The starting design was an antibody Fv modelled against a cyclophilin-like domain-containing protein from Gammaproteobacteria.

Target sequence: MKIIFDVDGQQIPATLEETPAGRAFADMLPLDLELIDFGGGVEKIADLPGSLPDETASKGVKPVAGDITYYAPWGNLAIFRKGFQHASGLVRLGQFDADFSAIDRSGPINITIESAD

Starting Fv: VH: EVQLVESGGGLVQPGGSLRLSCAASGFTFSDYNMNWVRQAPGKGLEWVSWISSESYLKYYADSVKGRFTISRDNAKNSLSLQMNSLRDEDTAVYYCARSPSTDYDLGMDVWGQGTTVTVSS VL: DIQMTQSPSSVSASVGDRVTITCRASQGILDNLAWYQQKPGKAPKFLIYAADNLESGVPSRFSGSGSGTDFTLTISSLQPEDFATYYCLQYYGFPFTFGGGTKVEIK

Predicted starting complex, target first:
Amino acid sequence: MKIIFDVDGQQIPATLEETPAGRAFADMLPLDLELIDFGGGVEKIADLPGSLPDETASKGVKPVAGDITYYAPWGNLAIFRKGFQHASGLVRLGQFDADFSAIDRSGPINITIESAD
Amino acid sequence: EVQLVESGGGLVQPGGSLRLSCAASGFTFSDYNMNWVRQAPGKGLEWVSWISSESYLKYYADSVKGRFTISRDNAKNSLSLQMNSLRDEDTAVYYCARSPSTDYDLGMDVWGQGTTVTVSS
Amino acid sequence: DIQMTQSPSSVSASVGDRVTITCRASQGILDNLAWYQQKPGKAPKFLIYAADNLESGVPSRFSGSGSGTDFTLTISSLQPEDFATYYCLQYYGFPFTFGGGTKVEIK
Repeated sequence: MKIIFDVDGQQIPATLEETPAGRAFADMLPLDLELIDFGGGVEKIADLPGSLPDETASKGVKPVAGDITYYAPWGNLAIFRKGFQHASGLVRLGQFDADFSAIDRSGPINITIESAD
Repeated sequence: EVQLVESGGGLVQPGGSLRLSCAASGFTFSDYNMNWVRQAPGKGLEWVSWISSESYLKYYADSVKGRFTISRDNAKNSLSLQMNSLRDEDTAVYYCARSPSTDYDLGMDVWGQGTTVTVSS
Repeated sequence: DIQMTQSPSSVSASVGDRVTITCRASQGILDNLAWYQQKPGKAPKFLIYAADNLESGVPSRFSGSGSGTDFTLTISSLQPEDFATYYCLQYYGFPFTFGGGTKVEIK
């Protein structure tokens, strides 16, 4: 499933996984979110308007730069700017398909996420 | 050496206010989430509050919501707890504690030695 | 709020005994559970995170297990320095909550 992140008119393509969590996230689109810094610059996070399926949360994920994830315990979208150690509670939703430097920066960022069909 | 040192404890009357401070050294303070935890005399541990490394997120125990405010000054490597409308049940040793991860918490790995708050009429 | 029920509240044991302490969460918390040791007049000491990961410098006689709602701290062979009160902490969701504590006394 293809989606687009829009940051001040700059469009960044991403692909969602064909999983219950990925489909549920796609069904929430479009979203207007404020991404804030978290983890000392490791990630950008935002609250979601609802919870996502979390059956795989107990397995967790070892995230890499460009991963789009959901942290089930707190119910937030988590975009990884850098790799991090394996964390239970993380559910991978997808990845950016291209350079995401417009998001990979310090400070709050307003974004829109839309389906690209 | 990673170190946390609390200060600002003391004797205060019910309804009074007190501000606790925690000085951090030996690590990059601005990378870590921080906690306050308290322990009443002869009682167990009670988590009080948490603040994210960038201060965008703050959480409180129900027993202190609306009365206590957590804050941090990353330029000064300091954590603070402003305590207002103090009650007898707020009497405790107050610890500051660091999260062991720079990201999602894995508990609290480094603790100060605590500062004592006594609320008594 | 997630309640943590810790048992037993106290245990008396001899040096060399196996000691088992349990925590039960009022809901599933994955493996987001830590264990602490506290000696009288001292701050708590971090023992175990993520249910079963031993913190650096903690003796290998300490181990943790469990996931979901039921968690166990085991001391395989109790030593004199293990006399302390032990607490579990869930950090799955806010507010974070501790168990009530288990006092381990050496006979």

Residues are numbered sequentially along each chain, not by an antibody scheme. In CDR-H2, heavy-chain Trp50, Ser52, Glu54, Tyr56 and Leu57 covered the target strand from Ile36 to Phe38 and reached target Trp74 and Pro108. In CDR-H3, heavy-chain Asp103 and Tyr104 lay against a patch that included target Phe38, Glu43, Tyr71 and Phe84. The light chain met target Ser58 and Ser88 through CDR-L1, and target Pro73 and Trp74 through CDR-L3. All structures and binding effects described here were predicted by computation, not measured.

## Variant 1: heavy-chain Y104F

With heavy-chain Y104F, the Fv was predicted to bind more weakly than the starting design. The tyrosine had rested against target Phe38, Glu43, Tyr71, Trp74 and Leu90, with hydrogen bonds to Glu43 and Asn76. The variant could not be placed reliably on the target, but phenylalanine lacks only the hydroxyl, which suggests that this polar group mattered. The starting design remained the incumbent, the best design so far.

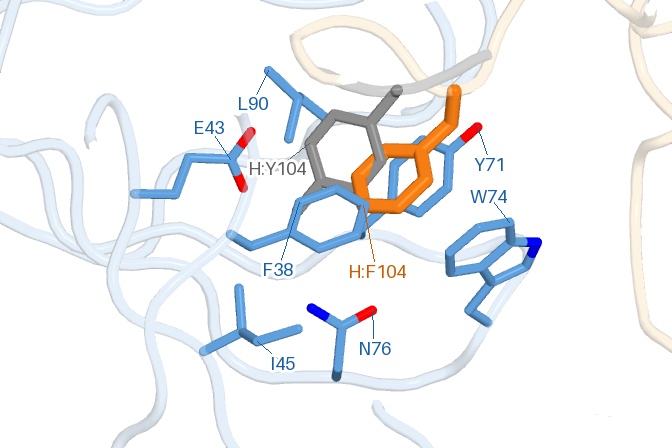
Heavy-chain Y104F, with the old side chain in gray, the new one in orange and target residues, including Glu43, Tyr71 and Asn76, in blue. The close-ups each come from a single predicted structure, whose polar contacts are dashed; the text counts only contacts that most of the models share.

## Variant 2: heavy-chain S52N

The modelled interface deteriorated sharply with heavy-chain S52N, and the substitution was dropped. The small CDR-H2 serine had sat against target Phe38. No dependable binding arrangement emerged for the variant, so crowding by the larger asparagine is only a possible explanation.

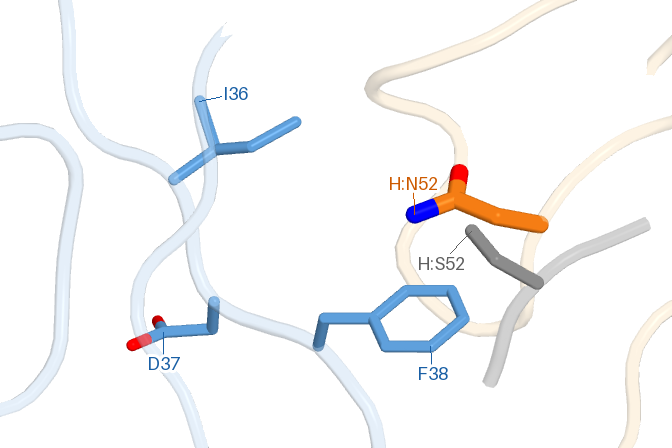
Heavy-chain S52N beside target Ile36, Asp37 and Phe38.

## Variant 3: heavy-chain T102N

Heavy-chain T102N improved the modelled interface and was carried forward. In CDR-H3, the threonine had only grazed target Gly39, Gly40 and Phe84. The asparagine settled against Gly39, and the two backbones formed a hydrogen bond. Because that bond did not involve the side chain, replacing the beta-branched threonine may have helped by letting the two loops approach each other.

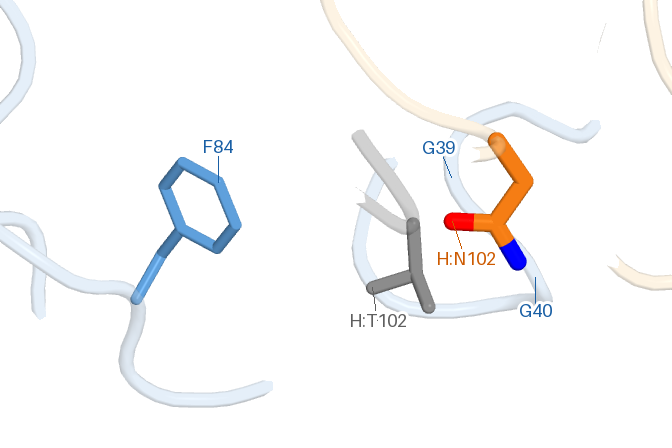
Heavy-chain T102N with target Gly39, Gly40 and Phe84.

## Variant 4: light-chain G93K

Adding light-chain G93K gave a variant predicted to bind more tightly, and it became the incumbent. Both glycine and lysine at this CDR-L3 position made only marginal contact with target Pro73 and Trp74, so the contacts did not explain the gain.

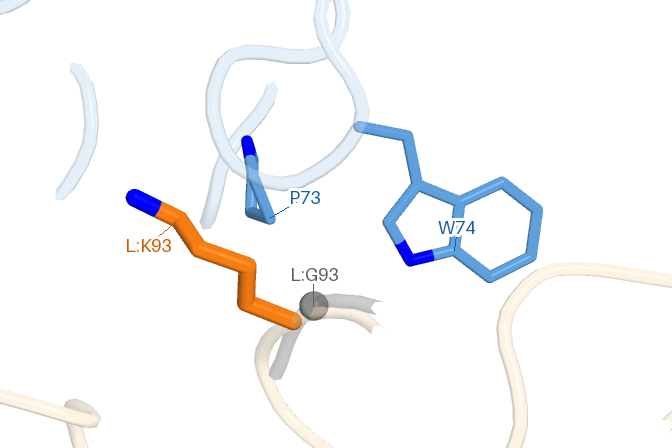
Light-chain G93K near target Pro73 and Trp74.

## Variant 5: heavy-chain Y104T

The heavy-chain Y104T variant was predicted to bind far more weakly than the incumbent and was set aside. The tyrosine had contacted the rings of target Phe38, Tyr71 and Trp74 while hydrogen-bonding to Glu43 and Asn76. With threonine, the placement of the Fv was uncertain. Threonine retains a hydroxyl, but is probably too short to reach those polar partners or fill the space left by the ring.

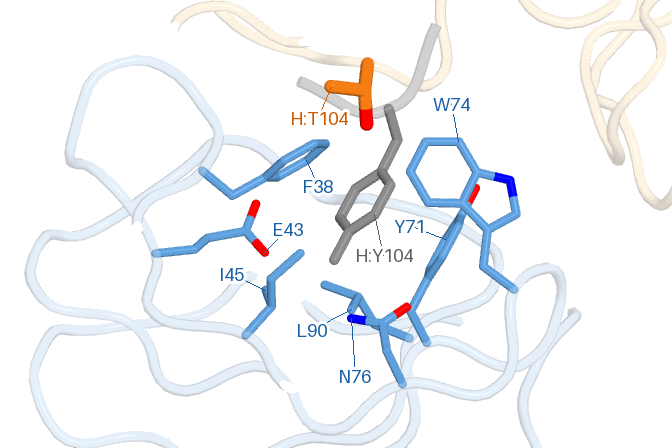
Heavy-chain Y104T among target Phe38, Glu43, Tyr71, Trp74 and Asn76.

## Variant 6: heavy-chain E54K

Reversing a CDR-H2 charge with heavy-chain E54K caused a large deterioration in the modelled interface. The glutamate had lain against target Asp37 and Phe38 and hydrogen-bonded to the backbone of Gly40, whereas lysine held no consistent contact. Despite the nearby aspartate, this site appeared to favor a hydrogen-bond acceptor for the target backbone, a role the lysine side chain cannot fill. Glutamate was retained.

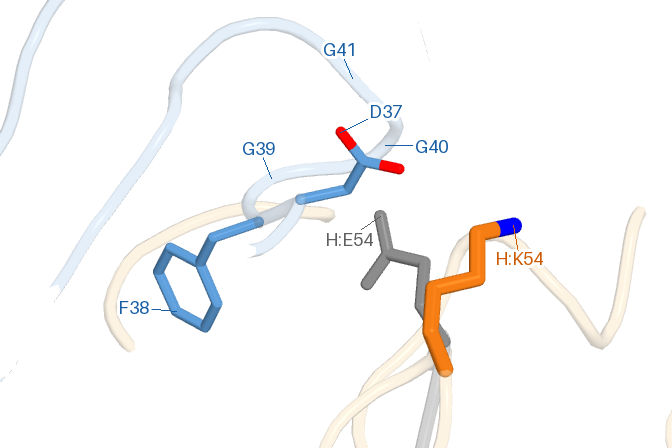
Heavy-chain E54K alongside the target segment from Asp37 to Gly41.

## Variant 7: light-chain F94V

Predicted binding became much weaker with light-chain F94V, which was not kept. The CDR-L3 phenylalanine had leaned on target Trp74, but valine scarcely reached it. Hydrophobicity alone seemed insufficient without the reach and broad face of an aromatic ring.

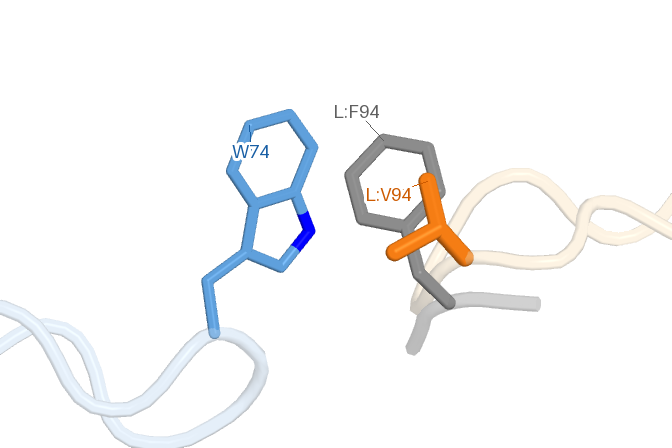
Light-chain F94V next to target Trp74.

## Variant 8: heavy-chain S52H

Heavy-chain S52H made the modelled interface deteriorate greatly, and the incumbent stood. Histidine exchanged the serine's contact with target Phe38 for a hydrogen bond to the Asp37 backbone, and light-chain Asn32 gained one to target Tyr71. However, heavy-chain Glu54 lost its hold on target Phe38 and Gly40, and heavy-chain Tyr56 parted from target Asp37. Together with S52N, this suggests that CDR-H2 needs a small residue here to seat properly.

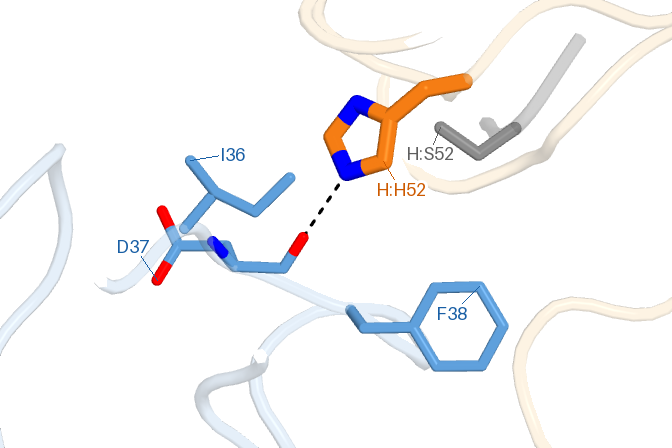
Heavy-chain S52H with target Ile36, Asp37 and Phe38.

## Variant 9: heavy-chain Y104W

The Fv carrying heavy-chain Y104W was predicted to bind more weakly, so tyrosine stayed. Tryptophan preserved the packing against target Phe38, Glu43, Tyr71 and Trp74 and extended it to Ala78 and Leu90, but the hydrogen bonds to Glu43 and Asn76 disappeared. The phenylalanine, threonine and tryptophan results were all consistent with a pocket that prefers a ring tipped with a hydroxyl.

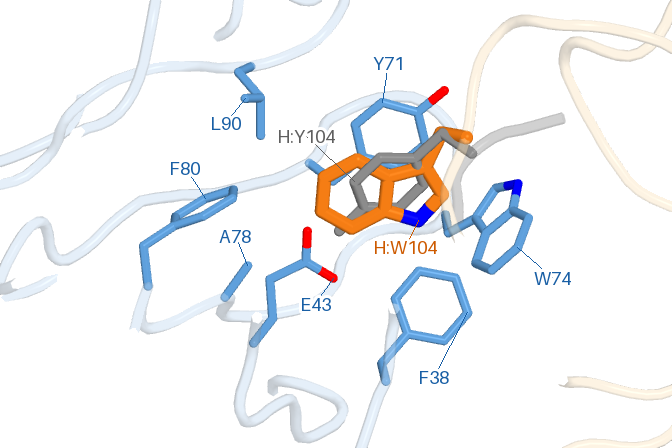
Heavy-chain Y104W among target Phe38, Glu43, Tyr71, Trp74, Ala78 and Leu90.

## Variant 10: heavy-chain N102Y

On introducing heavy-chain N102Y, the modelled interface deteriorated, and asparagine was kept. The tyrosine met target Phe84, and heavy-chain Tyr104 picked up target Leu90, but the packing and backbone hydrogen bond at target Gly39 were lost. Heavy-chain Glu54 also disengaged from target Phe38 and Gly40. The bulky ring may have shifted how both heavy-chain loops met this glycine-rich stretch.

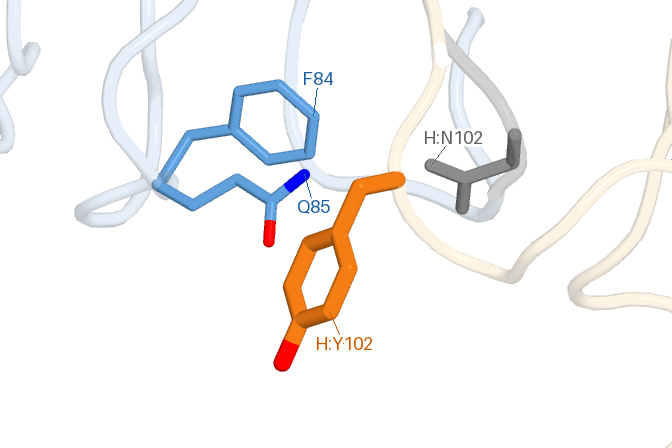
Heavy-chain N102Y near target Phe84 and Gln85, with the old binder superimposed on the new pose.

## Variant 11: light-chain L30E

Light-chain L30E left predicted binding essentially unchanged and was not adopted. The CDR-L1 leucine had touched target Ser58 and Ser88; glutamate kept the first contact and hydrogen-bonded to the second serine. The new bond may have just offset the cost of drawing a charged group out of water.

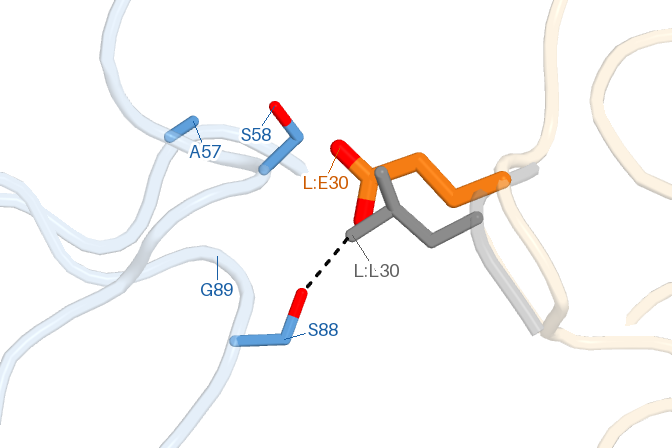
Light-chain L30E with target Ala57, Ser58, Ser88 and Gly89.

## Variant 12: heavy-chain D103R

With heavy-chain D103R, the Fv was predicted to bind more tightly and replaced the incumbent. The aspartate had contacted target Phe38, Gly39 and Phe84, with its negative charge close to that of Glu43. Arginine formed a salt bridge with Glu43, hydrogen-bonded to target Asn76 and lay against Phe38, Tyr71 and Trp74. Turning repulsion into attraction was a likely source of the gain.

Neighboring contacts also rearranged. Heavy-chain Asn102 gave up target Gly39, including the backbone bond, for Phe84. Heavy-chain Ser101 now touched that glycine, heavy-chain Glu54 hydrogen-bonded to its backbone, and heavy-chain Tyr104 lost contact with target Phe38.

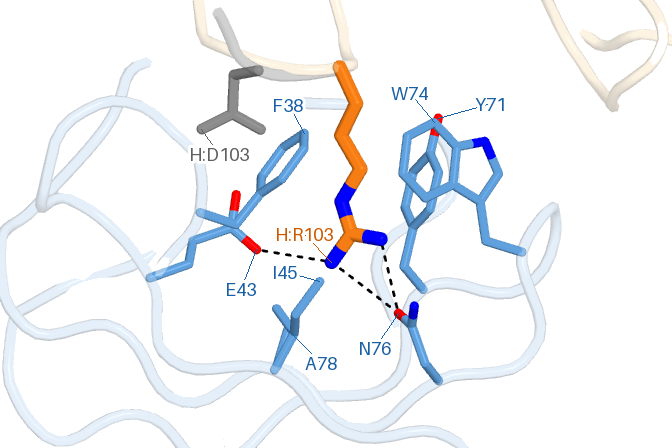
Heavy-chain D103R among target Phe38, Glu43, Tyr71, Trp74 and Asn76.

## Variant 13: light-chain N32D

Light-chain N32D weakened predicted binding and was discarded. The CDR-L1 asparagine had only brushed target Tyr71 and Ser88, and aspartate brushed Tyr71 alone. Elsewhere, heavy-chain Glu54 lost its hydrogen bond to the target Gly39 backbone. That loss may have contributed, although the sparse local contacts did not show how it arose.

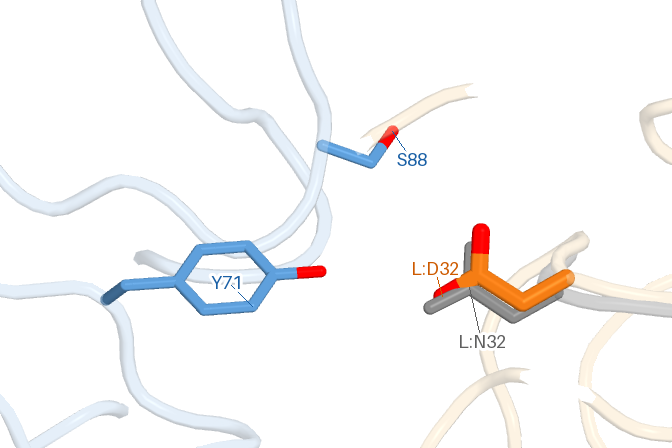
Light-chain N32D near target Tyr71 and Ser88.

## Variant 14: heavy-chain Y56K

The modelled interface deteriorated with heavy-chain Y56K, leaving the incumbent in place. The CDR-H2 tyrosine had spanned target Ile36, Asp37 and Pro108, while lysine made only glancing contact with Ile36. A flexible, charged side chain probably covered this largely nonpolar patch less well than a flat ring.

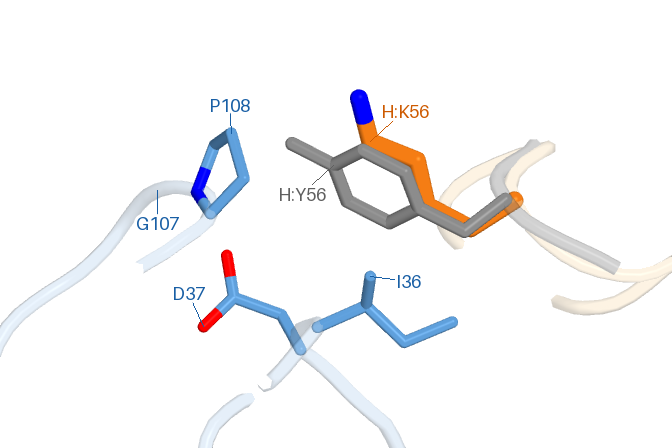
Heavy-chain Y56K beside target Ile36, Asp37, Gly107 and Pro108.

## The resulting design and the target's preferences

The best design combined heavy-chain T102N and D103R with light-chain G93K. It was predicted to bind far more tightly than the starting Fv, and its interface was modelled with confidence.

Final Fv: VH: EVQLVESGGGLVQPGGSLRLSCAASGFTFSDYNMNWVRQAPGKGLEWVSWISSESYLKYYADSVKGRFTISRDNAKNSLSLQMNSLRDEDTAVYYCARSPSNRYDLGMDVWGQGTTVTVSS VL: DIQMTQSPSSVSASVGDRVTITCRASQGILDNLAWYQQKPGKAPKFLIYAADNLESGVPSRFSGSGSGTDFTLTISSLQPEDFATYYCLQYYKFPFTFGGGTKVEIK

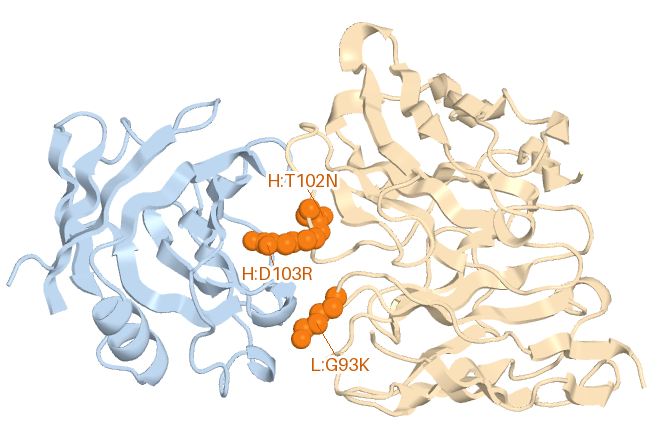
The final complex, with the target in pale blue, the binder in pale orange and the side chains that differ from the start as orange spheres.

In CDR-H3, the predictions favored heavy-chain Arg103 and Tyr104, which offered target Glu43 a positive charge and a hydrogen-bonding hydroxyl amid aromatic packing. Asparagine was preferred to threonine or tyrosine at heavy-chain position 102. In CDR-H2, they favored a small heavy-chain Ser52 against target Phe38, an acceptor such as heavy-chain Glu54 for the target Gly39 and Gly40 backbone, and the ring of heavy-chain Tyr56 over target Ile36 and Pro108.

Target Trp74 was best served by an aromatic partner at light-chain position 94; heavy-chain Trp50 also contacted it but was never varied. Light-chain Lys93 was favored for unclear reasons, and light-chain position 30 accepted leucine or glutamate. The predictions argued against enlarging heavy-chain Ser52, replacing heavy-chain Tyr104, placing lysine at heavy-chain position 54 or 56, shrinking light-chain Phe94, or using aspartate at heavy-chain position 103 or light-chain position 32.